Redesigning a minibinder against Rpo11

The target was DNA-directed RNA polymerase subunit Rpo11 from Nitrososphaerota: MEVQLGDLTKKEANLTILGGDIGVMYIIQDEILKSSSTQFAGVIARHPLTDELYMRVVSNNPLKDIIKATNTVIEGAAELKKLLVSKIKVK

The starting design was a 70-residue minibinder: SPELTEEEAYATLYNLARSNPEDSARVIALFDGIDDLEYMKEIVSKYADEYEEFVDKIEKEAKKKGIPVN

A model of the two together, with the target as the first chain:
């Protein structure tokens, strides 16, 4: 996975993501949108035949918000993994 | 019962895991809708690795450009 920082202001971040999974990015987008201070968060596939994704976030501190949301999603994935391991062992 | 796509199953299970822990019965019921729990564990691990890589790449790019993220 590669990440390129595009146009960046105090209130807006634009990222290009190469070799990423759009399903992964949608979960991060949904987490960013849980904050009422988020004005915009969106992810699209730029080209249907490439692994190029585009993310745009508008907030008071968009890069910090992306990182914070992603760290929260990492914690959620860890909890989900624990639940799956517990379910497999009981069976 | 309806089969979940890989992405739908992950998103549903993730959202329940972030909700109230007393809802664990709902999470367990959704596991019965997944044909291969070991495969789902592999998907969760793959997604976790991609999340960590994404943070690492953002932080490295921000550091290269002198942009604070704290």
């Amino acid at each position: 996975m590669e990440v390129q920082l595009g146009d960046l202001t105090k209130k807006e971040a634009n990222l290009t993501i190469l070799g990423g999974d759009i399903g992964v990015m949608y979960i991060i987008q949904d987490e960013i949108l849980k904050s009422s201070s988020t004005q915009f968060a969106g992810v699209i596939a730029r080209h249907p035949l490439t692994d190029e994704l585009y993310m745009r976030v508008v907030s008071n501190n968009p890069l910090k918000d992306i990182i914070k949301a992603t760290n929260t999603v990492i914690e959620g994935a860890a909890e989900l993994k624990k639940l799956l391991v517990s379910k497999i062992k009981v069976k | 019962s309806p089969e979940l796509t890989e992405e739908e199953a992950y998103a549903t299970l993730y959202n329940l895991a972030r909700s109230n822990p007393e809802d664990s019965a709902r999470v367990i019921a959704l596991f019965d809708g997944i044909d291969d729990l070991e495969y789902m564990k592999e998907i969760v691990s793959k997604y976790a690795d991609e999340y960590e890589e994404f943070v690492d790449k953002i932080e490295k790019e921000a550091k290269k450009k002198g942009i604070p993220v704290n």

The site was a largely hydrophobic face formed by the target's helices and neighboring strands, bordered by its charged Asp21, Lys81 and Lys87. The binder's third helix ran from target Ile88 to Leu5, while its first two helices lay near target Leu80 and Lys87. All structures and outcomes here were in silico predictions, not measurements. Each round altered the best binder so far, called the parent sequence.

Round 1 put asparagine in place of Ser19, which had no steady target contact, and alanine in place of Lys41, which grazed target Lys81, Leu84, Val85 and Ile88. Predicted affinity increased, and this became the parent sequence. Ala41 rested against target Leu84, while Asn19 still made no lasting contact. Removing a long, charged side chain beside hydrophobic residues may have helped, though neither substitution was tested alone.

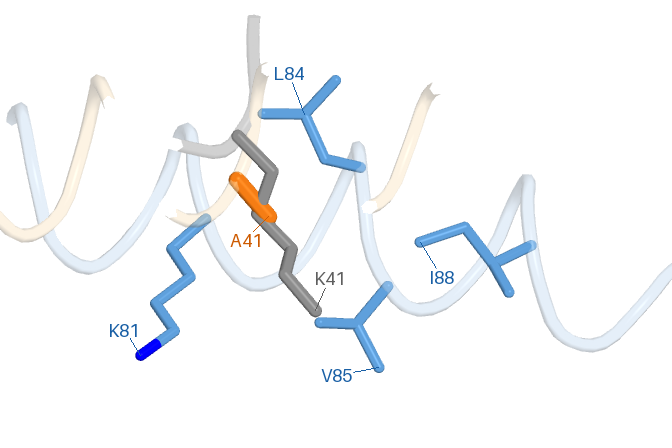
Alanine in place of Lys41 near target Lys81, Leu84, Val85 and Ile88, with the old side chain gray, the new one orange and target residues blue. Dashes in these pictures mark polar contacts in a single prediction; the text counts only contacts that most of the models share.

Round 2 tried asparagine in place of Tyr14, which lay against target Ile27, Val73 and Gly76, and tyrosine in place of Glu61, which touched target Leu5. The pair was predicted to destabilize the complex and was dropped. Tyr61 still reached Leu5, but Asn14 lost hold of the target and the binder shifted. A small polar group probably could not replace the ring on that nonpolar patch.

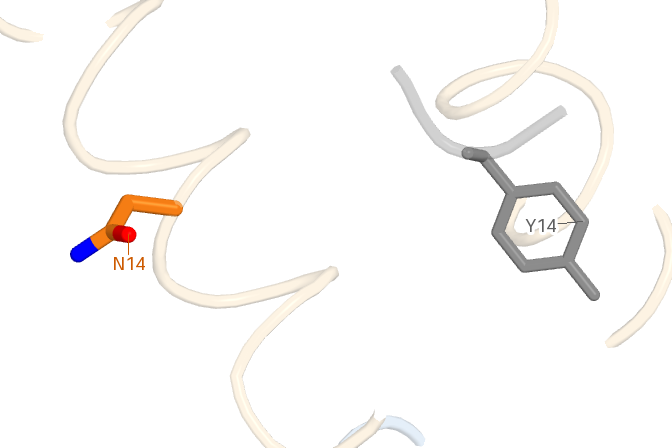
Asparagine in place of Tyr14, with the old binder laid onto the new pose and no target residue close enough to draw.

Round 3 introduced methionine in place of Phe31 and phenylalanine in place of Met40, both at target Leu84, plus leucine in place of Glu61 at target Leu5. The design was superior by the score, and all three were carried forward. Met31 spanned target Leu83, Leu84 and Lys87, Phe40 stayed on Leu84, and Leu61 covered both Val3 and Leu5. Broader hydrophobic packing plausibly explained their joint gain.

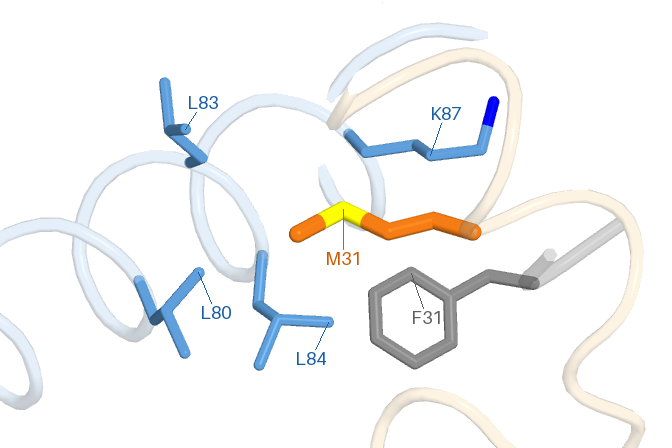
Methionine in place of Phe31, with target Leu80, Leu83, Leu84 and Lys87.

Round 4 placed glutamine at Glu50, proline at Glu53 and glutamine at Glu59. Glu50 and Glu53 had hydrogen-bonded to the backbone of target Asp21 and Met1, respectively, and Glu59 had touched target Ile67. Predicted affinity decreased sharply, so the parent sequence stood. Gln50 added a hydrogen bond to Asp21 and Gln59 kept its contact, but Pro53 left Met1. Proline lacks a backbone amide hydrogen and may have distorted the third helix.

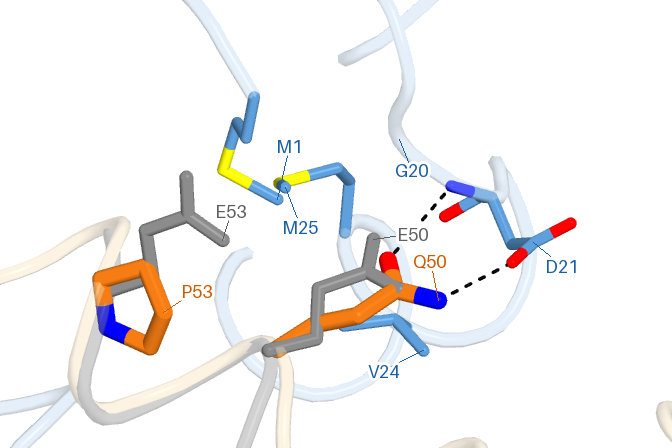
Glutamine in place of Glu50 and proline in place of Glu53, with target Met1, Gly20, Asp21, Val24 and Met25.

In round 5, methionine went in place of Tyr10, which sat on target Ile27 and Leu80, and arginine in place of Tyr47, which sat on target Val24. The pair was expected to hurt badly and was discarded. Arg47 formed a salt bridge with target Asp21 and touched Gly23 and Val24, but Met10 only brushed its former partners. The new charge pair apparently could not make up for losing two aromatic rings.

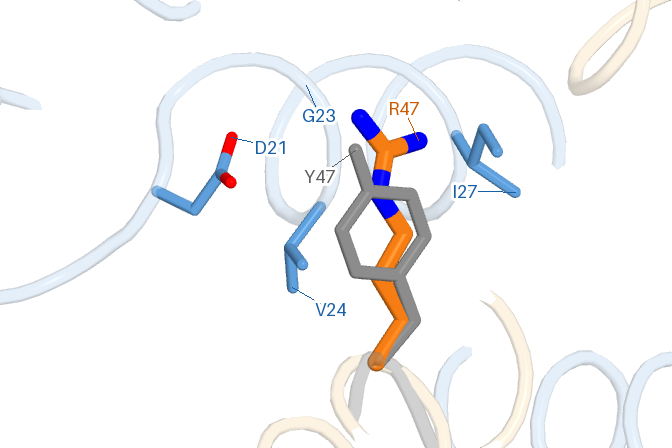
Arginine in place of Tyr47, with target Asp21, Gly23, Val24 and Ile27.

Round 6 used alanine in place of Ser24, at target Leu83, asparagine in place of Ser45, hydrogen-bonded to target Lys81, and phenylalanine in place of Tyr51, nestled among target Val24, Ile27, Ile28, Val73 and Ile74. The result was inferior by the score and was set aside. Ala24 loosened from Leu83, but Asn45 kept the hydrogen bond and Phe51 even added target Ala77. These contacts offered no clear explanation.

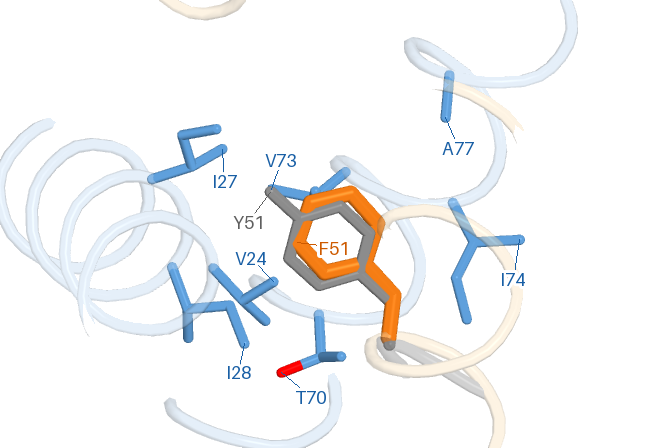
Phenylalanine in place of Tyr51, with target Val24, Ile27, Ile28, Thr70, Val73, Ile74 and Ala77.

Round 7 combined histidine in place of Arg18, which formed a salt bridge with target Glu31, with leucines in place of Glu50, bonded to the target's Asp21 backbone, and Tyr51, in its hydrophobic pocket. Predicted affinity fell, and none was kept. His18 hardly reached the target, Leu50 touched only Met1, and Leu51 traded Ile27 for Thr70. The two lost polar interactions were a likely cost.

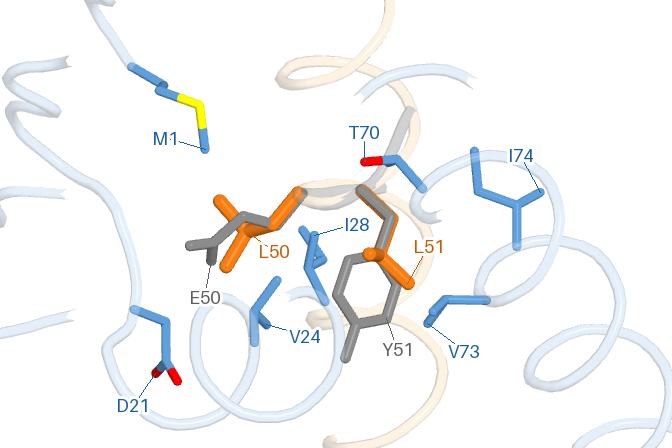
Leucines in place of Tyr51 and Glu50, with target Met1, Asp21, Val24, Ile28, Thr70, Val73 and Ile74.

Round 8 put leucine in place of Arg18, the partner of target Glu31, isoleucine in place of Ser24, at target Leu83, and aspartate in place of Met31, on target Leu83, Leu84 and Lys87. The set was predicted to destabilize the complex greatly and was rejected. Leu18 touched only target Gly76, Ile24 skimmed Leu80, and Asp31 had no stable partner. A carboxylate probably suited the leucine patch poorly, and the salt bridge was gone too.

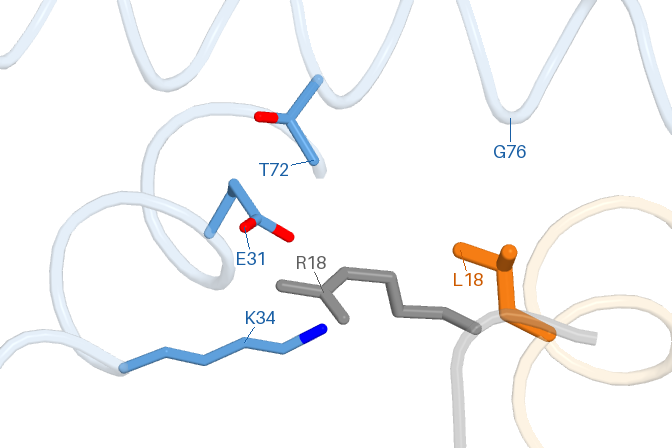
Leucine in place of Arg18, with target Glu31, Lys34, Thr72 and Gly76.

Round 9 tested valine in place of Ile58, which touched target Leu15, Ile66 and Ile67, and tyrosine in place of Leu61, on target Val3 and Leu5. A large decrease in predicted affinity left the parent sequence unchanged. Val58 no longer reached Leu15, and the binder moved, although Tyr61 hydrogen-bonded to the Val3 backbone. Both designs carrying Tyr61 had shifted, suggesting that the ring was an awkward fit.

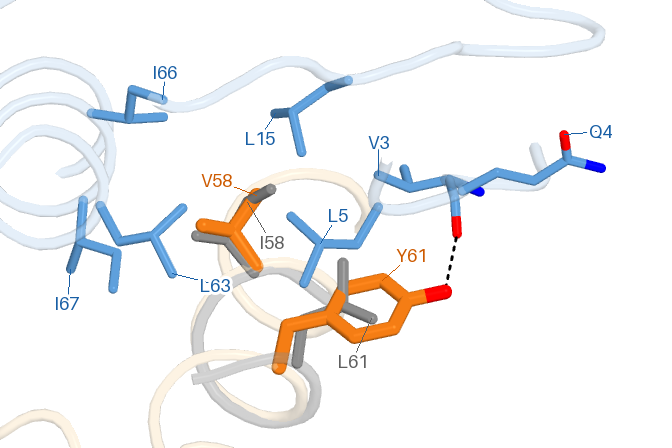
Valine in place of Ile58 and tyrosine in place of Leu61, with target Val3, Gln4, Leu5, Leu15, Leu63, Ile66 and Ile67.

Round 10 brought isoleucine in place of Met31, on the target's Leu83 and Leu84, and tryptophans in place of Lys57, paired with target Glu2, and Ile58, against target Leu15, Ile66 and Ile67. This design was far inferior by the score and went no further. Neither tryptophan held a contact, and Ile31 moved to target Leu80 and Lys81. The bulky rings may have kept the third helix from seating.

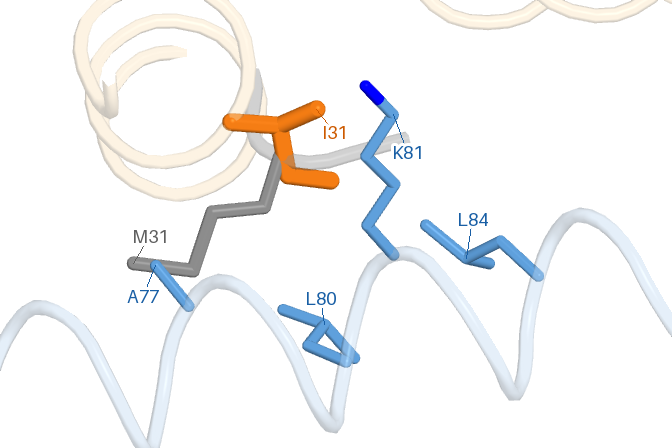
Isoleucine in place of Met31, with the old binder laid onto the new pose, beside target Ala77, Leu80, Lys81 and Leu84.

Round 11 set proline in place of Ser24, at target Leu83, glutamate in place of Ser45, hydrogen-bonded to target Lys81, and arginine in place of Lys46, which then had no steady contact. The three were predicted to stabilize the complex and entered the parent sequence. Pro24 stayed on Leu83, Glu45 formed a salt bridge with Lys81, and Arg46 formed one with target Asp21, to which binder Tyr47 now hydrogen-bonded. Matching charges at the rim seemed the likeliest reason.

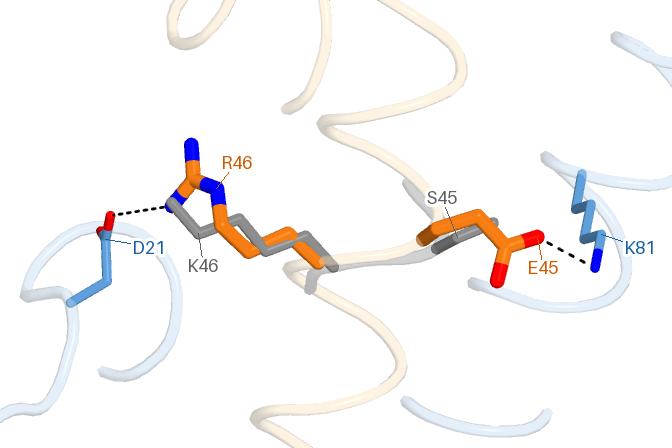
Glutamate in place of Ser45 and arginine in place of Lys46, with target Asp21 and Lys81.

Round 12 tried tyrosine in place of Glu50, which bonded to the target's Asp21 backbone despite their like charges, and valine in place of Leu61, on target Val3 and Leu5. The pair was expected to hurt and was not retained. Tyr50 kept the bond and added target Gly20 and Met25, but Val61 lost Val3 and binder Tyr47 lost Asp21. Those losses perhaps outweighed relief of the repulsion.

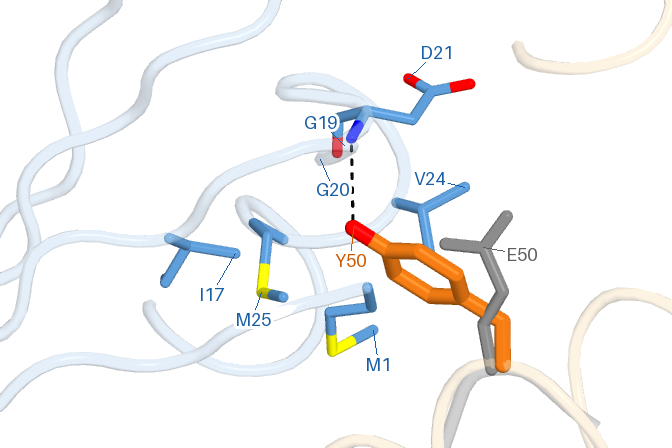
Tyrosine in place of Glu50, with target Met1, Ile17, Gly19, Gly20, Asp21, Val24 and Met25.

Round 13 put lysine in place of Pro24, at target Leu83, isoleucine in place of Phe54, and leucine in place of Ile58, beside target Leu15. Phe54 had filled a pocket including target Val3, Leu15, Ile17, Met25, Ile28, Met55 and Ile66. Predicted affinity dropped steeply, and the design was abandoned. Lys24 lost contact, Ile54 touched only target Met1 and Ile28, and the binder shifted. Since Leu58 kept the old contacts, the underfilled pocket was the stronger suspect.

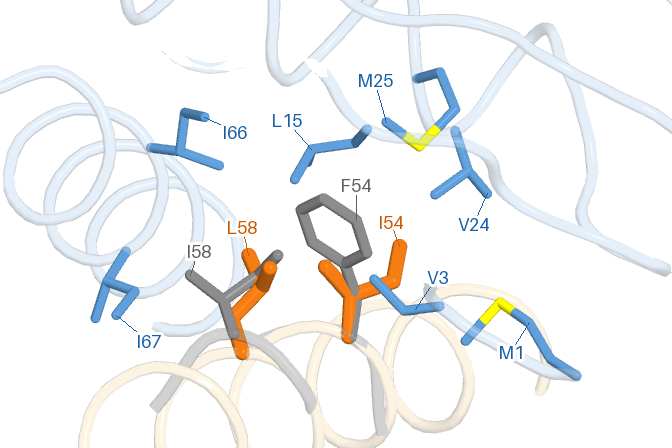
Isoleucine in place of Phe54 and leucine in place of Ile58, with target Met1, Val3, Leu15, Val24, Met25, Ile66 and Ile67.

Round 14 used asparagine in place of Arg18, glutamate in place of Asp32 and methionine in place of Glu45. The originals formed salt bridges with target Glu31, Lys87 and Lys81, respectively. The variant was inferior by the score and was dropped. Glu32 preserved its bridge, but Asn18 bonded to the target's Gly76 backbone instead and Met45 scarcely met Lys81. Losing two charge pairs probably accounted for the decline.

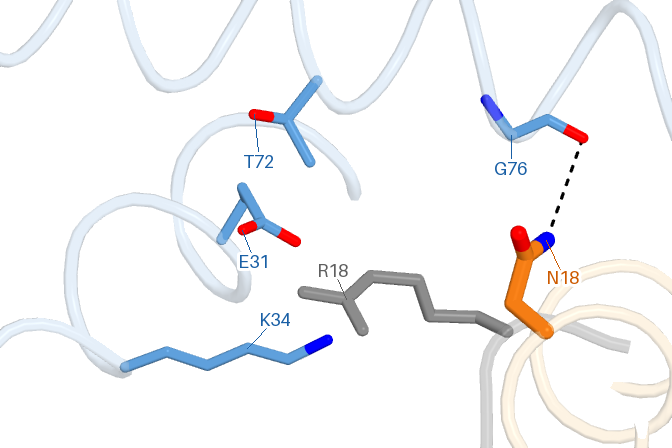
Asparagine in place of Arg18, with target Glu31, Lys34, Thr72 and Gly76.

In round 15, serine went in place of Pro24 and phenylalanine in place of Met31, both touching target Leu83, and isoleucine in place of Glu45, the partner of target Lys81. Together they were predicted to destabilize the complex, so the parent sequence remained. Phe31 kept methionine's contacts and added target Leu80, whereas Ser24 and Ile45 only grazed their neighbors. The missing salt bridge was again a plausible cause.

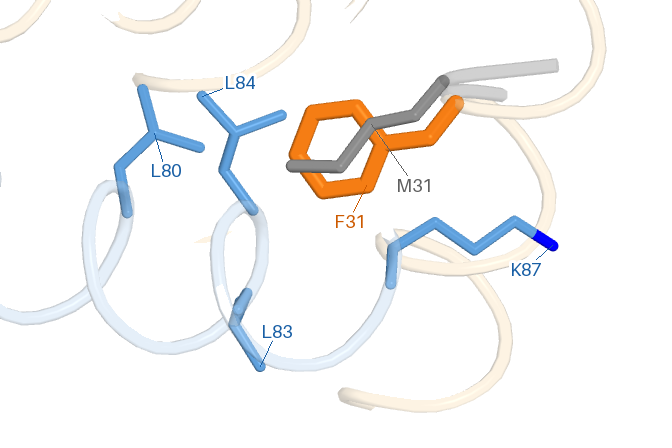
Phenylalanine in place of Met31, with target Leu80, Leu83, Leu84 and Lys87.

Round 16 introduced aspartate in place of Glu45, paired with target Lys81, valine in place of Glu53, bonded to the target's Met1 backbone, and tyrosine in place of Val55, on target Ile67 and Thr70. Predicted affinity was essentially unchanged, and the parent sequence was kept. Asp45 retained the bridge, Val53 touched Met1 without the bond, and Tyr55 added target Ile74. The positions may have been tolerant, or gains and losses may have canceled.

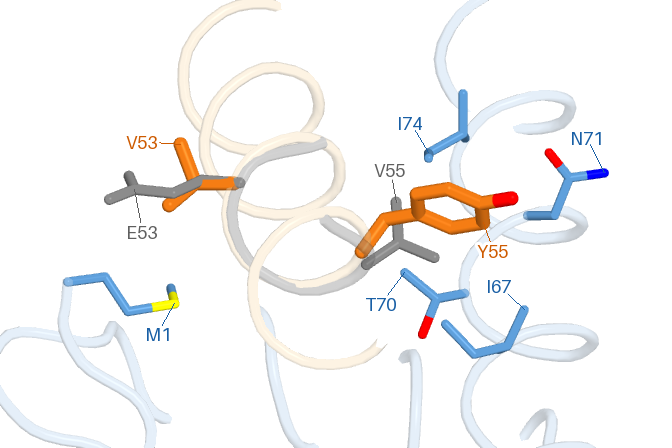
Tyrosine in place of Val55 and valine in place of Glu53, with target Met1, Ile67, Thr70, Asn71 and Ile74.

Round 17 put phenylalanine in place of Tyr47, hydrogen-bonded to target Asp21, isoleucine in place of Lys65, on target Leu5, and glutamate in place of Val69, against target Leu63, Lys64 and Ile67. The set was expected to hurt and was not adopted. Phe47 touched only target Val24, Ile65 stayed on Leu5, and Glu69 came away. Removing the hydroxyl and charging a hydrophobic loop contact could each have contributed.

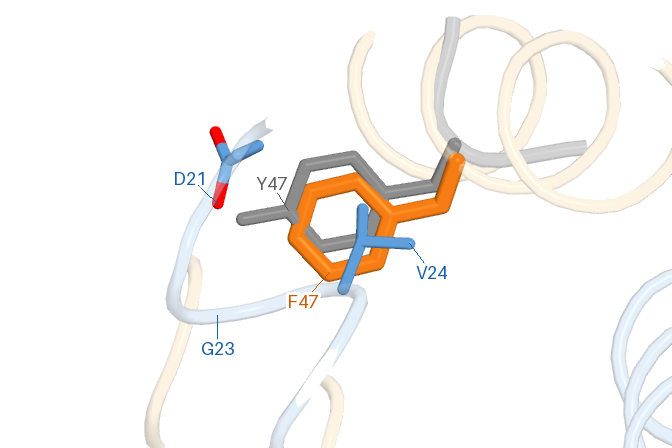
Phenylalanine in place of Tyr47, with target Asp21, Gly23 and Val24.

The best design came from round 11 and was far superior to the start by the score, with a confidently predicted interface. It carried Asn19, Pro24, Met31, Phe40, Ala41, Glu45, Arg46 and Leu61: SPELTEEEAYATLYNLARNNPEDPARVIALMDGIDDLEYFAEIVERYADEYEEFVDKIEKLAKKKGIPVN

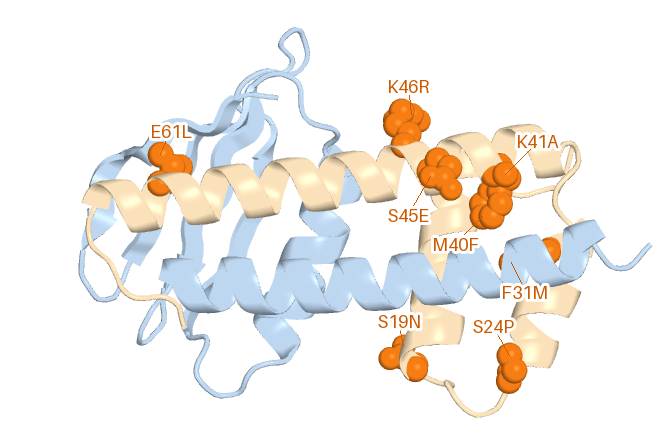
The final complex, with the target pale blue, the binder pale orange and side chains differing from the start as orange spheres.

Because substitutions came in groups, lessons about single positions were inferences. The predictions favored a hydrophobic core along the binder's third helix: Phe54 in the pocket around target Leu15 and Ile28, Tyr51 between target Val24 and Ile74, Ile58 at target Ile66 and Ile67, and Leu61 across target Val3 and Leu5. They also favored binder Tyr10 and Tyr14 on target Ile27, nonpolar Met31 and Phe40 on target Leu84, and Val69 on target Leu63.

At the rim, the predictions favored complementary partners: binder Arg18 for target Glu31, Arg46 and the Tyr47 hydroxyl for target Asp21, and acids at binder positions 32 and 45 for target Lys87 and Lys81. They disfavored designs with smaller side chains at binder positions 14, 54 or 58, bulky rings at 57, 58 or 61, proline at 53, or acids at 31 or 69. A new salt bridge or hydrogen bond was not expected to rescue a design that gave up hydrophobic packing.